User: The surface in question is a helical patch with a strongly basic loop along one edge, on the Thoeris protein ThsB TIR-like domain-containing protein from unclassified Theionarchaea. A three-helix minibinder of 66 residues covers it.
Target sequence: MLDPLKRLFGKEDPHKKKIYMVQPSILYHTSTERKCKSYLKDYFDAGKIHTPLDFRRKPRSFFEQLIAESDIIVGVIVKDVYTYPVWQDLEYAQSLRKPFFTLRVVKMGIRKVDLFLLEGIVDFEKLTWEETQLLYMEIQKKQAGFPLLFGRPPEY
Starting binder: SEEKLLEILEEYRGDSPEDKFMYNRFREAIHYGEFTPERIEKFFESMSPESAERFRKAFRKYEESQ

Modelled complex:
């Protein structure tokens, strides 16, 4: 049976780092996600960077294997908290003794962010599942209430 | 069978920003083993009636397919 992870990293230059980036789902397919990936590609000289939502219809065991096969695990945080999926995946990476990092996203203005790479899990609050959902809804409400006269609402 | 549910949810969701946001929340809940009836009802409470109707249709379709 073909190893599905070989297709994901493919015929990538073997010197390129393989990165798994877990992030709050509200960042998926946003400009902030693209900035995070660009930063990591540059910093680590990385090839493809995969996120959990890049894959439809995969069991949890697939993502655990993806973490195990990656060279580096990165957890993205916003508002200086670890959302539930992020710290769950980082703790799994830690249990496998994988190199892992926190990529801290700091909002500097409308649609402007700064990125700070930190080694390991740092001392920010870890949210429960329920607290994570409240954070997502808070951010969504701000997007829904954004005055259209100022352009499109911020994605984060 | 969760794979089948996700397929149906994707089929029934609309193209609105809200529907895409809610679909990704369902996917995330399934990915991390936090997909319980209690949490699903909280998701429905958090969405518009129009989005809720589309996703409830998907859940009914899934249940009929079992």
């Amino acid at each position: 049976m073909l190893d599905p992870l070989k297709r994901l990293f493919g015929k990538e230059d073997p010197h390129k780092k393989k990165i798994y980036m877990v992030q709050p789902s509200i960042l998926y397919h946003t400009s902030t996600e693209r900035k995070c990936k660009s930063y990591l590609k540059d910093y680590f000289d990385a090839g493809k960077i995969h996120t959990p939502l890049d894959f439809r219809r995969k069991p949890r065991s697939f993502f655990e294997q993806l973490i195990a096969e990656s060279d580096i695990i990165v957890g993205v945080i916003v508002k200086d908290v670890y959302t539930y999926p992020v710290w769950q995946d980082l703790e799994y990476a830690q249990s496998l003794r994988k190199p892992f990092f926190t990529l801290r996203v700091v909002k500097m203005g409308i649609r402007k962010v700064d990125l700070f790479l930190l080694e390991g899990i740092v001392d920010f609050e870890k949210l429960t599942w329920e607290e994570t959902q409240l954070l997502y809804m808070e951010i969504q409400k701000k997007q829904a209430g954004f005055p259209l006269l100022f352009g499109r609402p911020p994605e984060y | 069978s969760e794979e089948k549910l996700l397929e149906i949810l994707e089929e029934y969701r609309g193209d609105s920003p809200e529907d895409k946001f809610m679909y990704n929340r369902f996917r995330e809940a399934i990915h991390y083993g936090e997909f319980t009836p209690e949490r699903i009802e909280k998701f429905f409470e958090s969405m518009s009636p129009e989005s809720a109707e589309r996703f409830r249709k998907a859940f009914r379709k899934y249940e009929e397919s079992q």
How does the binder sit there?

Expert: Its first helix lies along the basic loop, where E10 forms a salt bridge with the target's R56 and E3, L6 and E7 pack on R57. Helix 2 crosses the middle: F21 packs on the target's I26, Y136 and Q140, E28 hydrogen-bonds to S25 and Y136, and Y32 reaches R60, P85 and D89. Beyond it, E34 meets Y84 and W129, while R39 and K42 pair with the acidic E130. Every structure and every binding outcome here is a computer prediction, not a laboratory measurement.

User: Start with K42Y. What does K42 do, and what happens when it becomes tyrosine?

Expert: K42, on helix 3, forms a salt bridge with the target's E130. K42Y is a poorer predicted binder, so the working design stays as it was. The model doesn't settle on a reliable placement for the variant, which leaves no new contacts to read. A likely reason is charge: tyrosine is neutral and can't replace lysine's salt bridge.

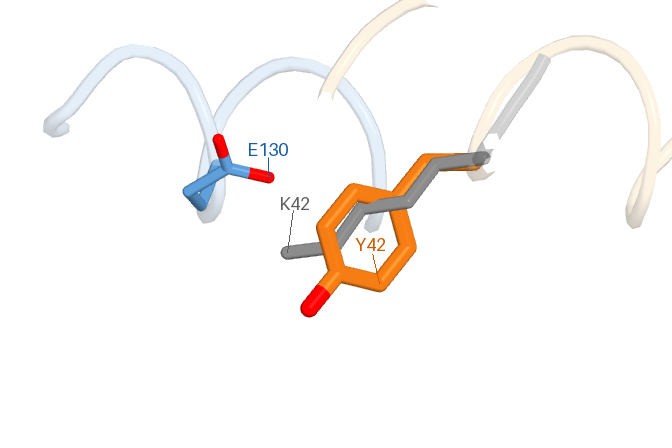
K42Y beside the target's E130, with the old side chain in gray, the new one in orange and the target in blue, the variant being laid onto the earlier pose. These views use one predicted model apiece and draw its polar contacts as dashes; only those that persist from model to model count as bonds in the text.

User: Next is E3Q/Y32F. Which contacts are at stake?

Expert: E3 packs on the target's R57 at the start of helix 1. Y32, on helix 2, packs on R60, P85 and D89 and also hydrogen-bonds to D89. The double mutant is predicted to bind more weakly, and neither mutation is kept. Its pose is too uncertain to interpret. Q3 gives up a negative charge near arginine and F32 gives up the hydroxyl, so either could plausibly hurt, but the trial can't separate them.

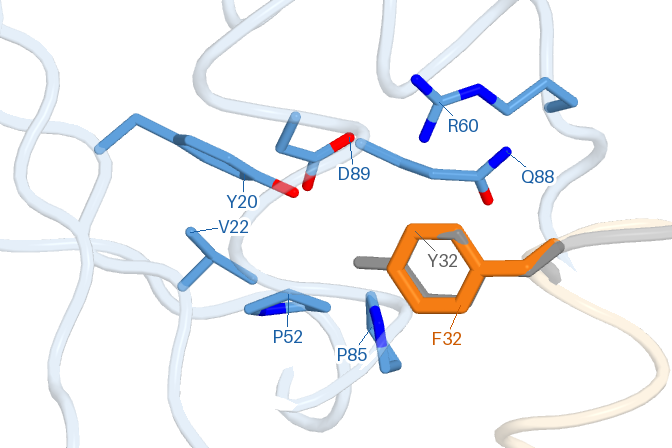
Y32F among the target's R60, P85, Q88 and D89.

User: And E10Y/E28Q?

Expert: E10 holds the salt bridge with the target's R56. E28 sits mid-interface on helix 2, hydrogen-bonded to S25 and Y136 and packed on P85, W129 and Y136. The predicted effect is negative, and the working design is unchanged. Again there is no dependable pose. Both mutations remove a negative charge, and Y10 can't form a salt bridge, which probably matters beside so basic a loop. How the loss divides between them is unknown.

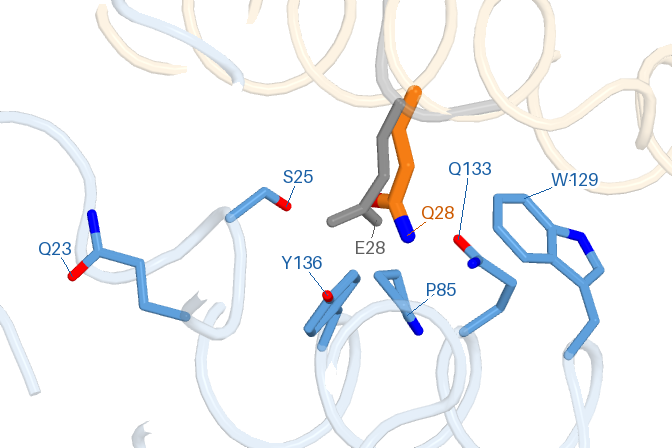
E28Q near the target's S25, P85, W129 and Y136, with the variant laid onto the earlier pose.

User: E18V changes a residue that only grazes the target's Q140, from helix 2. How does it fare?

Expert: As a poorer predicted binder, so E18 stays. The variant has no trustworthy modelled interface, and the slight contact with Q140 doesn't explain the result. The swap does trade a charged side chain for a greasy one, but how that would weaken binding can't be read from the contacts.

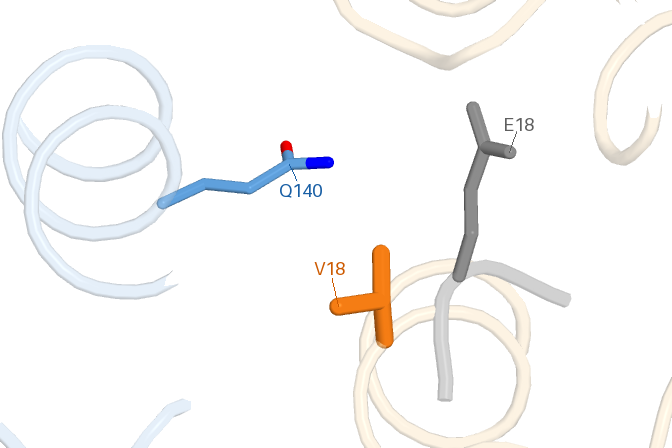
E18V near the target's Q140.

User: What about E10P/S46R?

Expert: Here E10's salt bridge with the target's R56 is at stake again, together with S46, which packs on M137 from helix 3. The prediction puts this pair about level with the working design, so it isn't adopted. P10 only grazes R57, while R46 still packs on M137. Losing the salt bridge should cost something, and the arginine may offset it, but the contacts don't settle that.

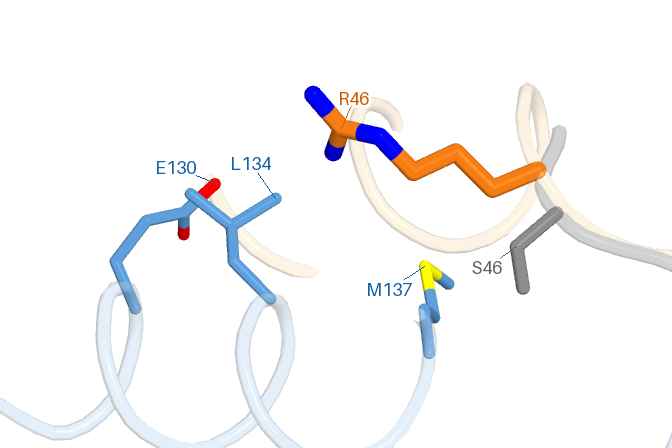
S46R near the target's E130, L134 and M137.

User: Then E34F/F43H. What do those two touch?

Expert: E34, in the loop after helix 2, hydrogen-bonds to the target's Y84 and packs on Y84 and W129. F43, on helix 3, packs on Q133. This pair is probably a poorer predicted binder, though the call is less certain than the earlier ones, and it isn't carried forward. The model gives no reliable new contacts. F34 can't make the carboxylate's hydrogen bond to Y84, which may contribute, but F43H could be responsible too.

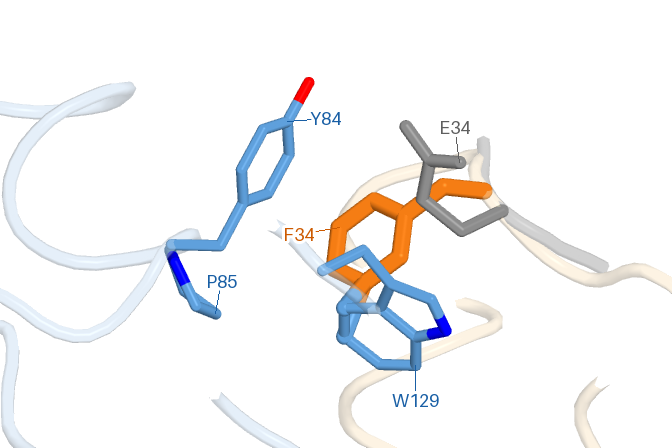
E34F beside the target's Y84, P85 and W129.

User: Position 28 comes up again, this time alone, as E28L. What is the prediction?

Expert: E28 still has its hydrogen bonds to the target's S25 and Y136 and its packing on P85, W129 and Y136. With leucine there, the design is predicted to bind more weakly, and E28 is retained. No confident placement emerges. Leucine could still offer bulk against P85 and W129, but it can't hydrogen-bond through its side chain, so the polar contacts probably matter here.

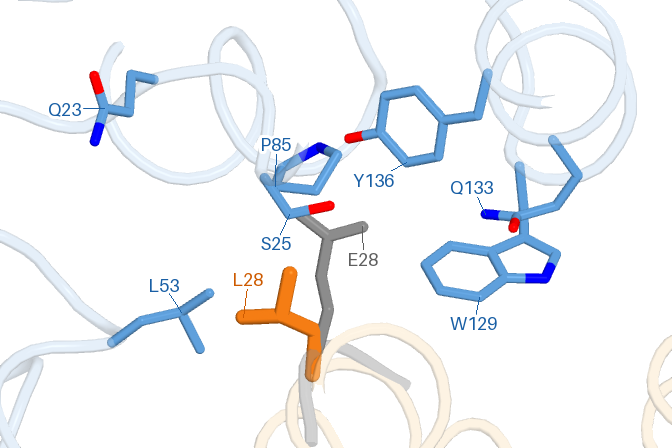
E28L near the target's S25, P85, W129 and Y136, with the variant laid onto the earlier pose.

User: R27 is on helix 2, near the basic loop. What does R27Q do?

Expert: R27 packs on the target's L53 and hydrogen-bonds to that residue's backbone. R27Q is a better predicted binder and becomes the working design. Q27 keeps the packing on L53 but loses the hydrogen bond. The gain may come from removing a positive charge close to a target surface already crowded with arginines.

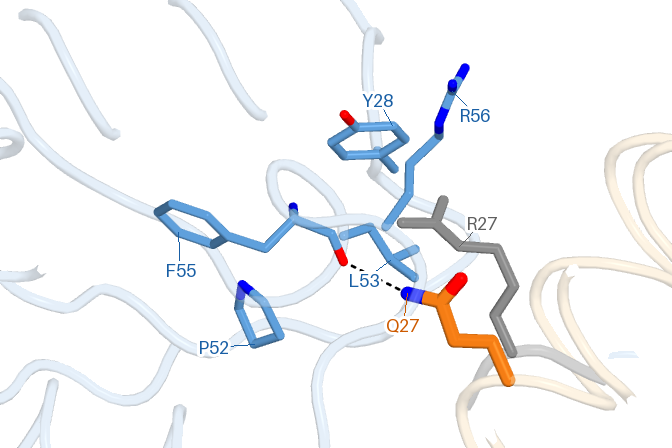
R27Q near the target's L53, F55 and R56.

User: With Q27 in place, what does K42M change?

Expert: In this working design K42 only grazes the target's E130. K42M is nonetheless predicted to bind more weakly, so the lysine stays. M42 has no steady contact with the target, and E28 loses its hydrogen bond to Y136. New contacts at the other end, from E2, E3 and Y32 to P59 and R60, don't make up for it. As with K42Y, the likely loss is a positive charge near an acidic residue.

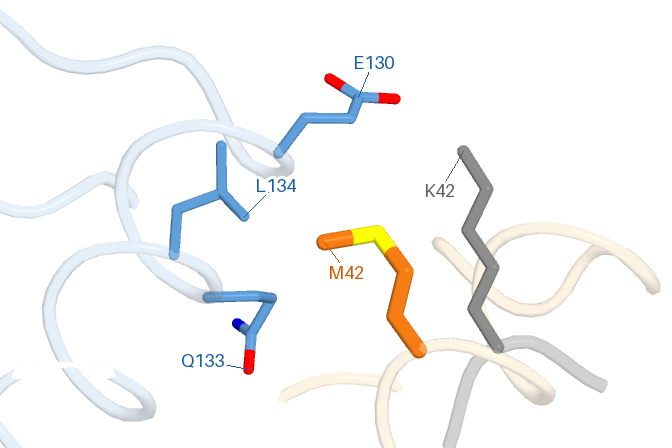
K42M near the target's E130, Q133 and L134.

User: Now E10D/F21W. What do the two original residues contribute?

Expert: E10 forms salt bridges with the target's R56 and R57, and F21 packs on Y136, M137 and Q140 from helix 2. The predicted effect is strongly positive, and both mutations are carried forward. D10 keeps both salt bridges. W21 drops M137 but packs on S25, I26, Y136 and Q140, while E2 now packs on P59 and hydrogen-bonds to the backbone of R60. Tryptophan's larger aromatic surface is a plausible source of the gain, though no trial isolates it from E10D.

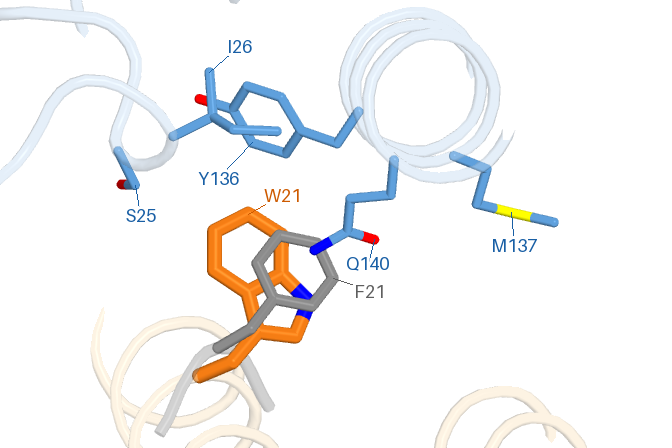
F21W among the target's S25, I26, Y136 and Q140.

User: How does E11P/E34K compare with that?

Expert: E11 merely brushes the target's R57, whereas E34 hydrogen-bonds to Y84 and packs on Y84 and W129. The pair is predicted to bind far more weakly, and the working design keeps both glutamates. P11 has no steady contact. K34 still packs on Y84 and W129 but loses the hydrogen bond, and E2 lets go of P59 and R60. The reversed charge at 34 may be harmful, but proline can also disturb a helix, so the blame stays shared.

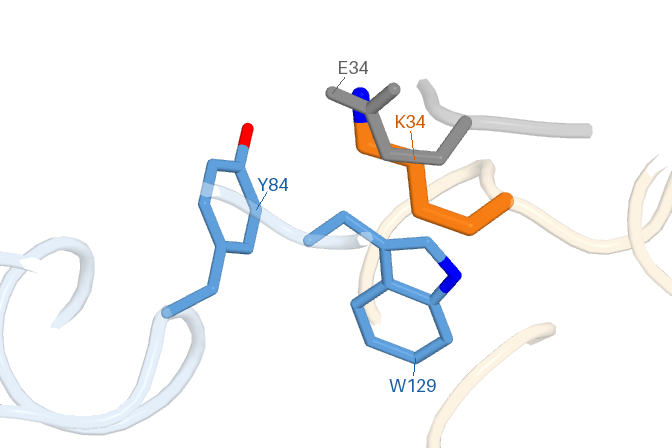
E34K beside the target's Y84 and W129.

User: Y23R/R39N adds an arginine facing the basic loop and removes one near E130. What does the model make of it?

Expert: Before the change, Y23 hydrogen-bonds to the backbone of the target's R57, while R39 packs on W129 and forms a salt bridge with E130. The double mutant is a better predicted binder and is now the working design. R23 packs on R56 and hydrogen-bonds to its backbone, despite the like charges; N39 scarcely meets W129. New hydrogen bonds also appear from W21 to Q140, N24 to R56 and Q27 to the backbone of F55. These may outweigh the lost salt bridges, but the contacts don't fully explain the gain or assign it to one mutation.

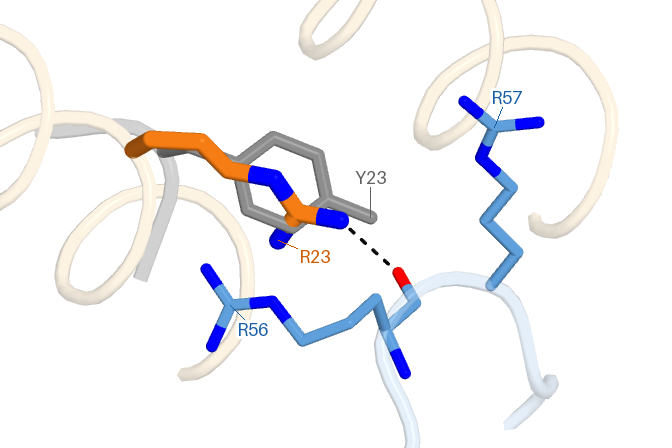
Y23R near the target's R56 and R57.

User: E11 now has no steady contact. What follows from E11D?

Expert: The predicted effect is negative, so E11 remains. D11 actually gains a salt bridge with the target's R57. Meanwhile E3 leaves P59, W21 loses its hydrogen bond to Q140 and R23 loses the one to the backbone of R56. One added charge pair apparently doesn't pay for those losses.

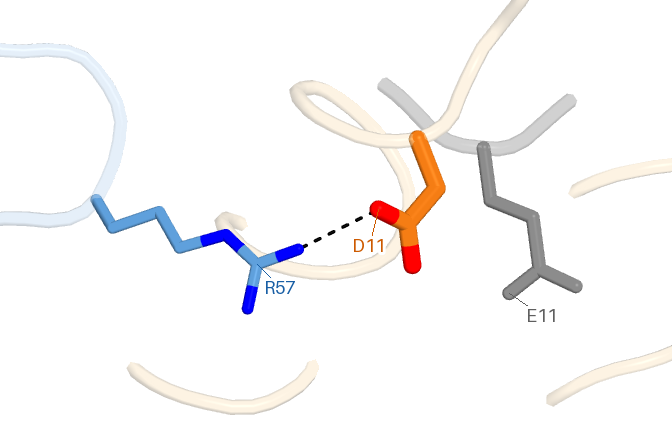
E11D near the target's R57.

User: Then E34K returns, this time with R54K.

Expert: E34 has the same hydrogen bond to the target's Y84 and packing on Y84 and W129, and R54, on helix 4, has no steady contact. The pair is a far poorer predicted binder and is set aside. K34 again keeps the packing without the hydrogen bond, and K54 still touches nothing steadily. R23 and N24 also lose their hydrogen bonds to R56. R54K preserves charge away from the interface, so E34K is the likelier culprit, though neither of its trials tests it alone.

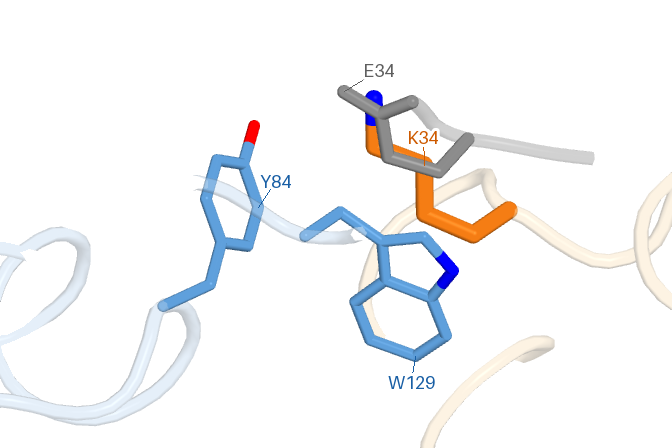
E34K beside the target's Y84 and W129, here in the later working design.

User: What does E2Q do at the start of helix 1?

Expert: E2 packs on the target's P59 and hydrogen-bonds to the backbone of R60. Changing it to glutamine is predicted to weaken binding greatly, and E2 stays. Q2 has no steady contact, and nearby E3 loses P59. D10 regains a salt bridge with R56, but that isn't enough. Since glutamine is close to glutamate in size, the missing negative charge beside this basic stretch is the likely reason.

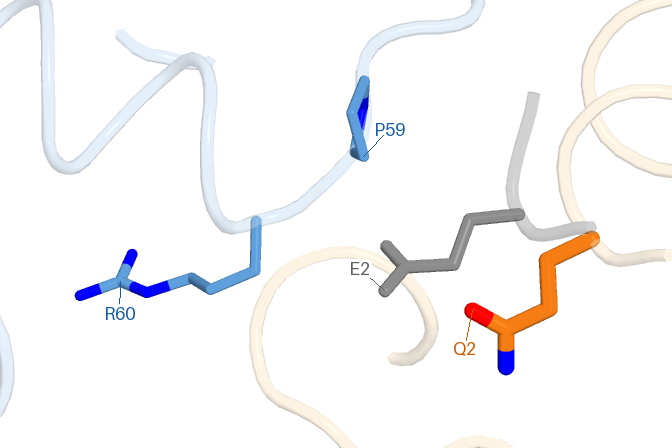
E2Q near the target's P59 and R60.

User: And H31L/F43R?

Expert: H31 hydrogen-bonds to the backbone of the target's K58 and packs on R60 and F63; F43 packs on W129 and Q133. Predicted binding is about the same, so the working design is left alone. L31 loses the hydrogen bond but packs on P59, R60 and F63. R43 gives up W129, keeps Q133 and forms a salt bridge with E130. Gains and losses seem to balance, although the separate effects are hidden.

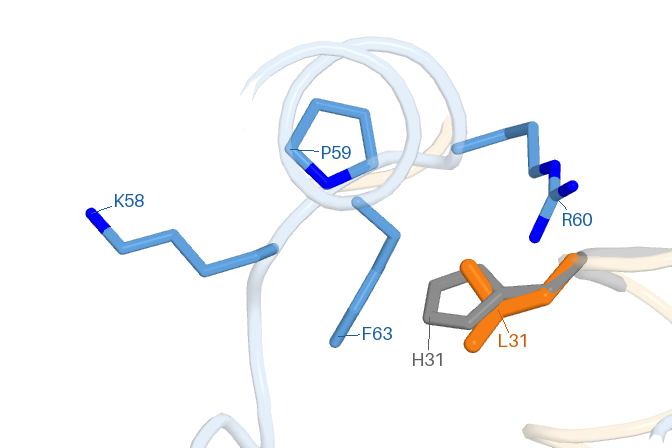
H31L near the target's K58, P59, R60 and F63.

User: How about phenylalanine at 31, in E3R/H31F?

Expert: E3 packs on the target's P59, and H31 has the contacts just described. This pair is predicted to bind far more weakly and is not kept. F31 packs on P59, R60 and F63, much as leucine does, while R3 just grazes R57. N24 and Q27 also lose their hydrogen bonds to R56 and F55. Placing a positive charge beside the basic loop is the more suspect change, but H31F isn't cleared.

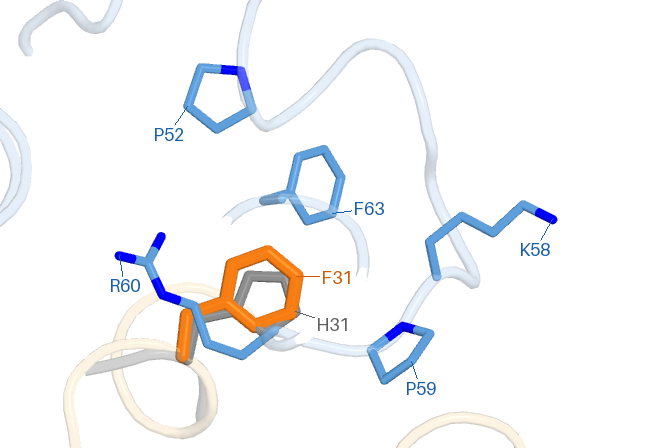
H31F near the target's K58, P59, R60 and F63.

User: E3D/E7D keeps both charges but shortens the side chains. Does that matter?

Expert: E3 packs on the target's P59 and E7 on R57. The double mutant is a poorer predicted binder, so both glutamates remain. D3 moves to R57, and D7 forms a salt bridge with it. However, E2 loses P59 and R60, and L6 loses R57. Negative charge alone seems insufficient here; the shorter side chains may not support the same arrangement, and the two can't be judged separately.

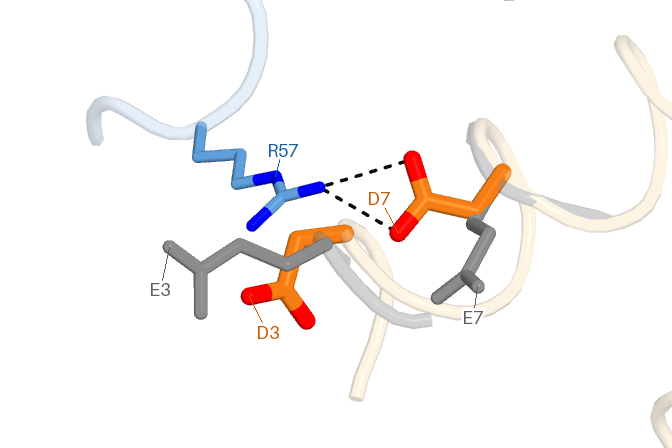
E3D and E7D near the target's R57, with the old binder laid onto the new pose.

User: What about N39D/F43Y on helix 3?

Expert: N39 hardly meets the target's W129, while F43 packs on W129 and Q133. The predicted effect is strongly negative, and neither mutation is adopted. No reliable pose is available to show why. D39 would put a negative charge in the neighbourhood of E130, which could repel, but F43Y may share the blame.

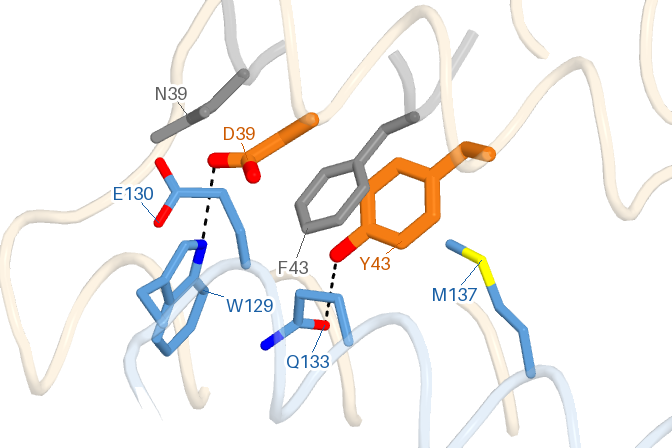
N39D and F43Y near the target's W129, E130, Q133 and M137.

User: So which design stands at the end, and what does this target want from a binder?

Expert: The best design is the one reached with Y23R/R39N. It carries E10D, F21W, Y23R, R27Q and R39N, and is predicted to bind far more tightly than the start.
Final binder: SEEKLLEILDEYRGDSPEDKWMRNRFQEAIHYGEFTPENIEKFFESMSPESAERFRKAFRKYEESQ

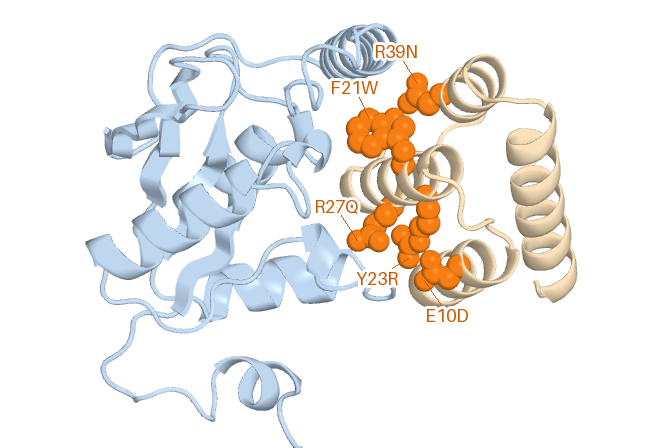
The whole final complex, with the target in pale blue, the binder in pale orange and the side chains that differ from the start as orange spheres.

User: And the lessons, position by position?

Expert: Along the target's basic stretch, R56 to R60, the predictions favor acidic side chains on helix 1. E2 has the clearest case, since glutamine alone costs a lot. Glutamate also looks best at 3 and 7, though those changes were only tried in pairs. D10 fits well, yet proline there came out level alongside S46R, so that salt bridge may not be essential. More positive charge is a risk, as R27Q and E3R suggest, but not a ban: R23 sits in the best design.

In the centre, the predictions favor a broad aromatic at 21, against I26 and Y136, and glutamate at 28, where leucine alone is worse. Y32 spans R60 to D89 and is best left intact, and E34 should keep its hydrogen bond to Y84; lysine there appears in two very poor pairs. Position 31 seems to accept leucine in place of histidine.

Near E130, keep K42, since both neutral replacements are worse even when its contact is slight. F43 suits W129 and Q133, though arginine was tolerated in one pair. Avoid adding negative charge on this side, and be wary of any mutation that gains one contact while loosening several others, as E11D does.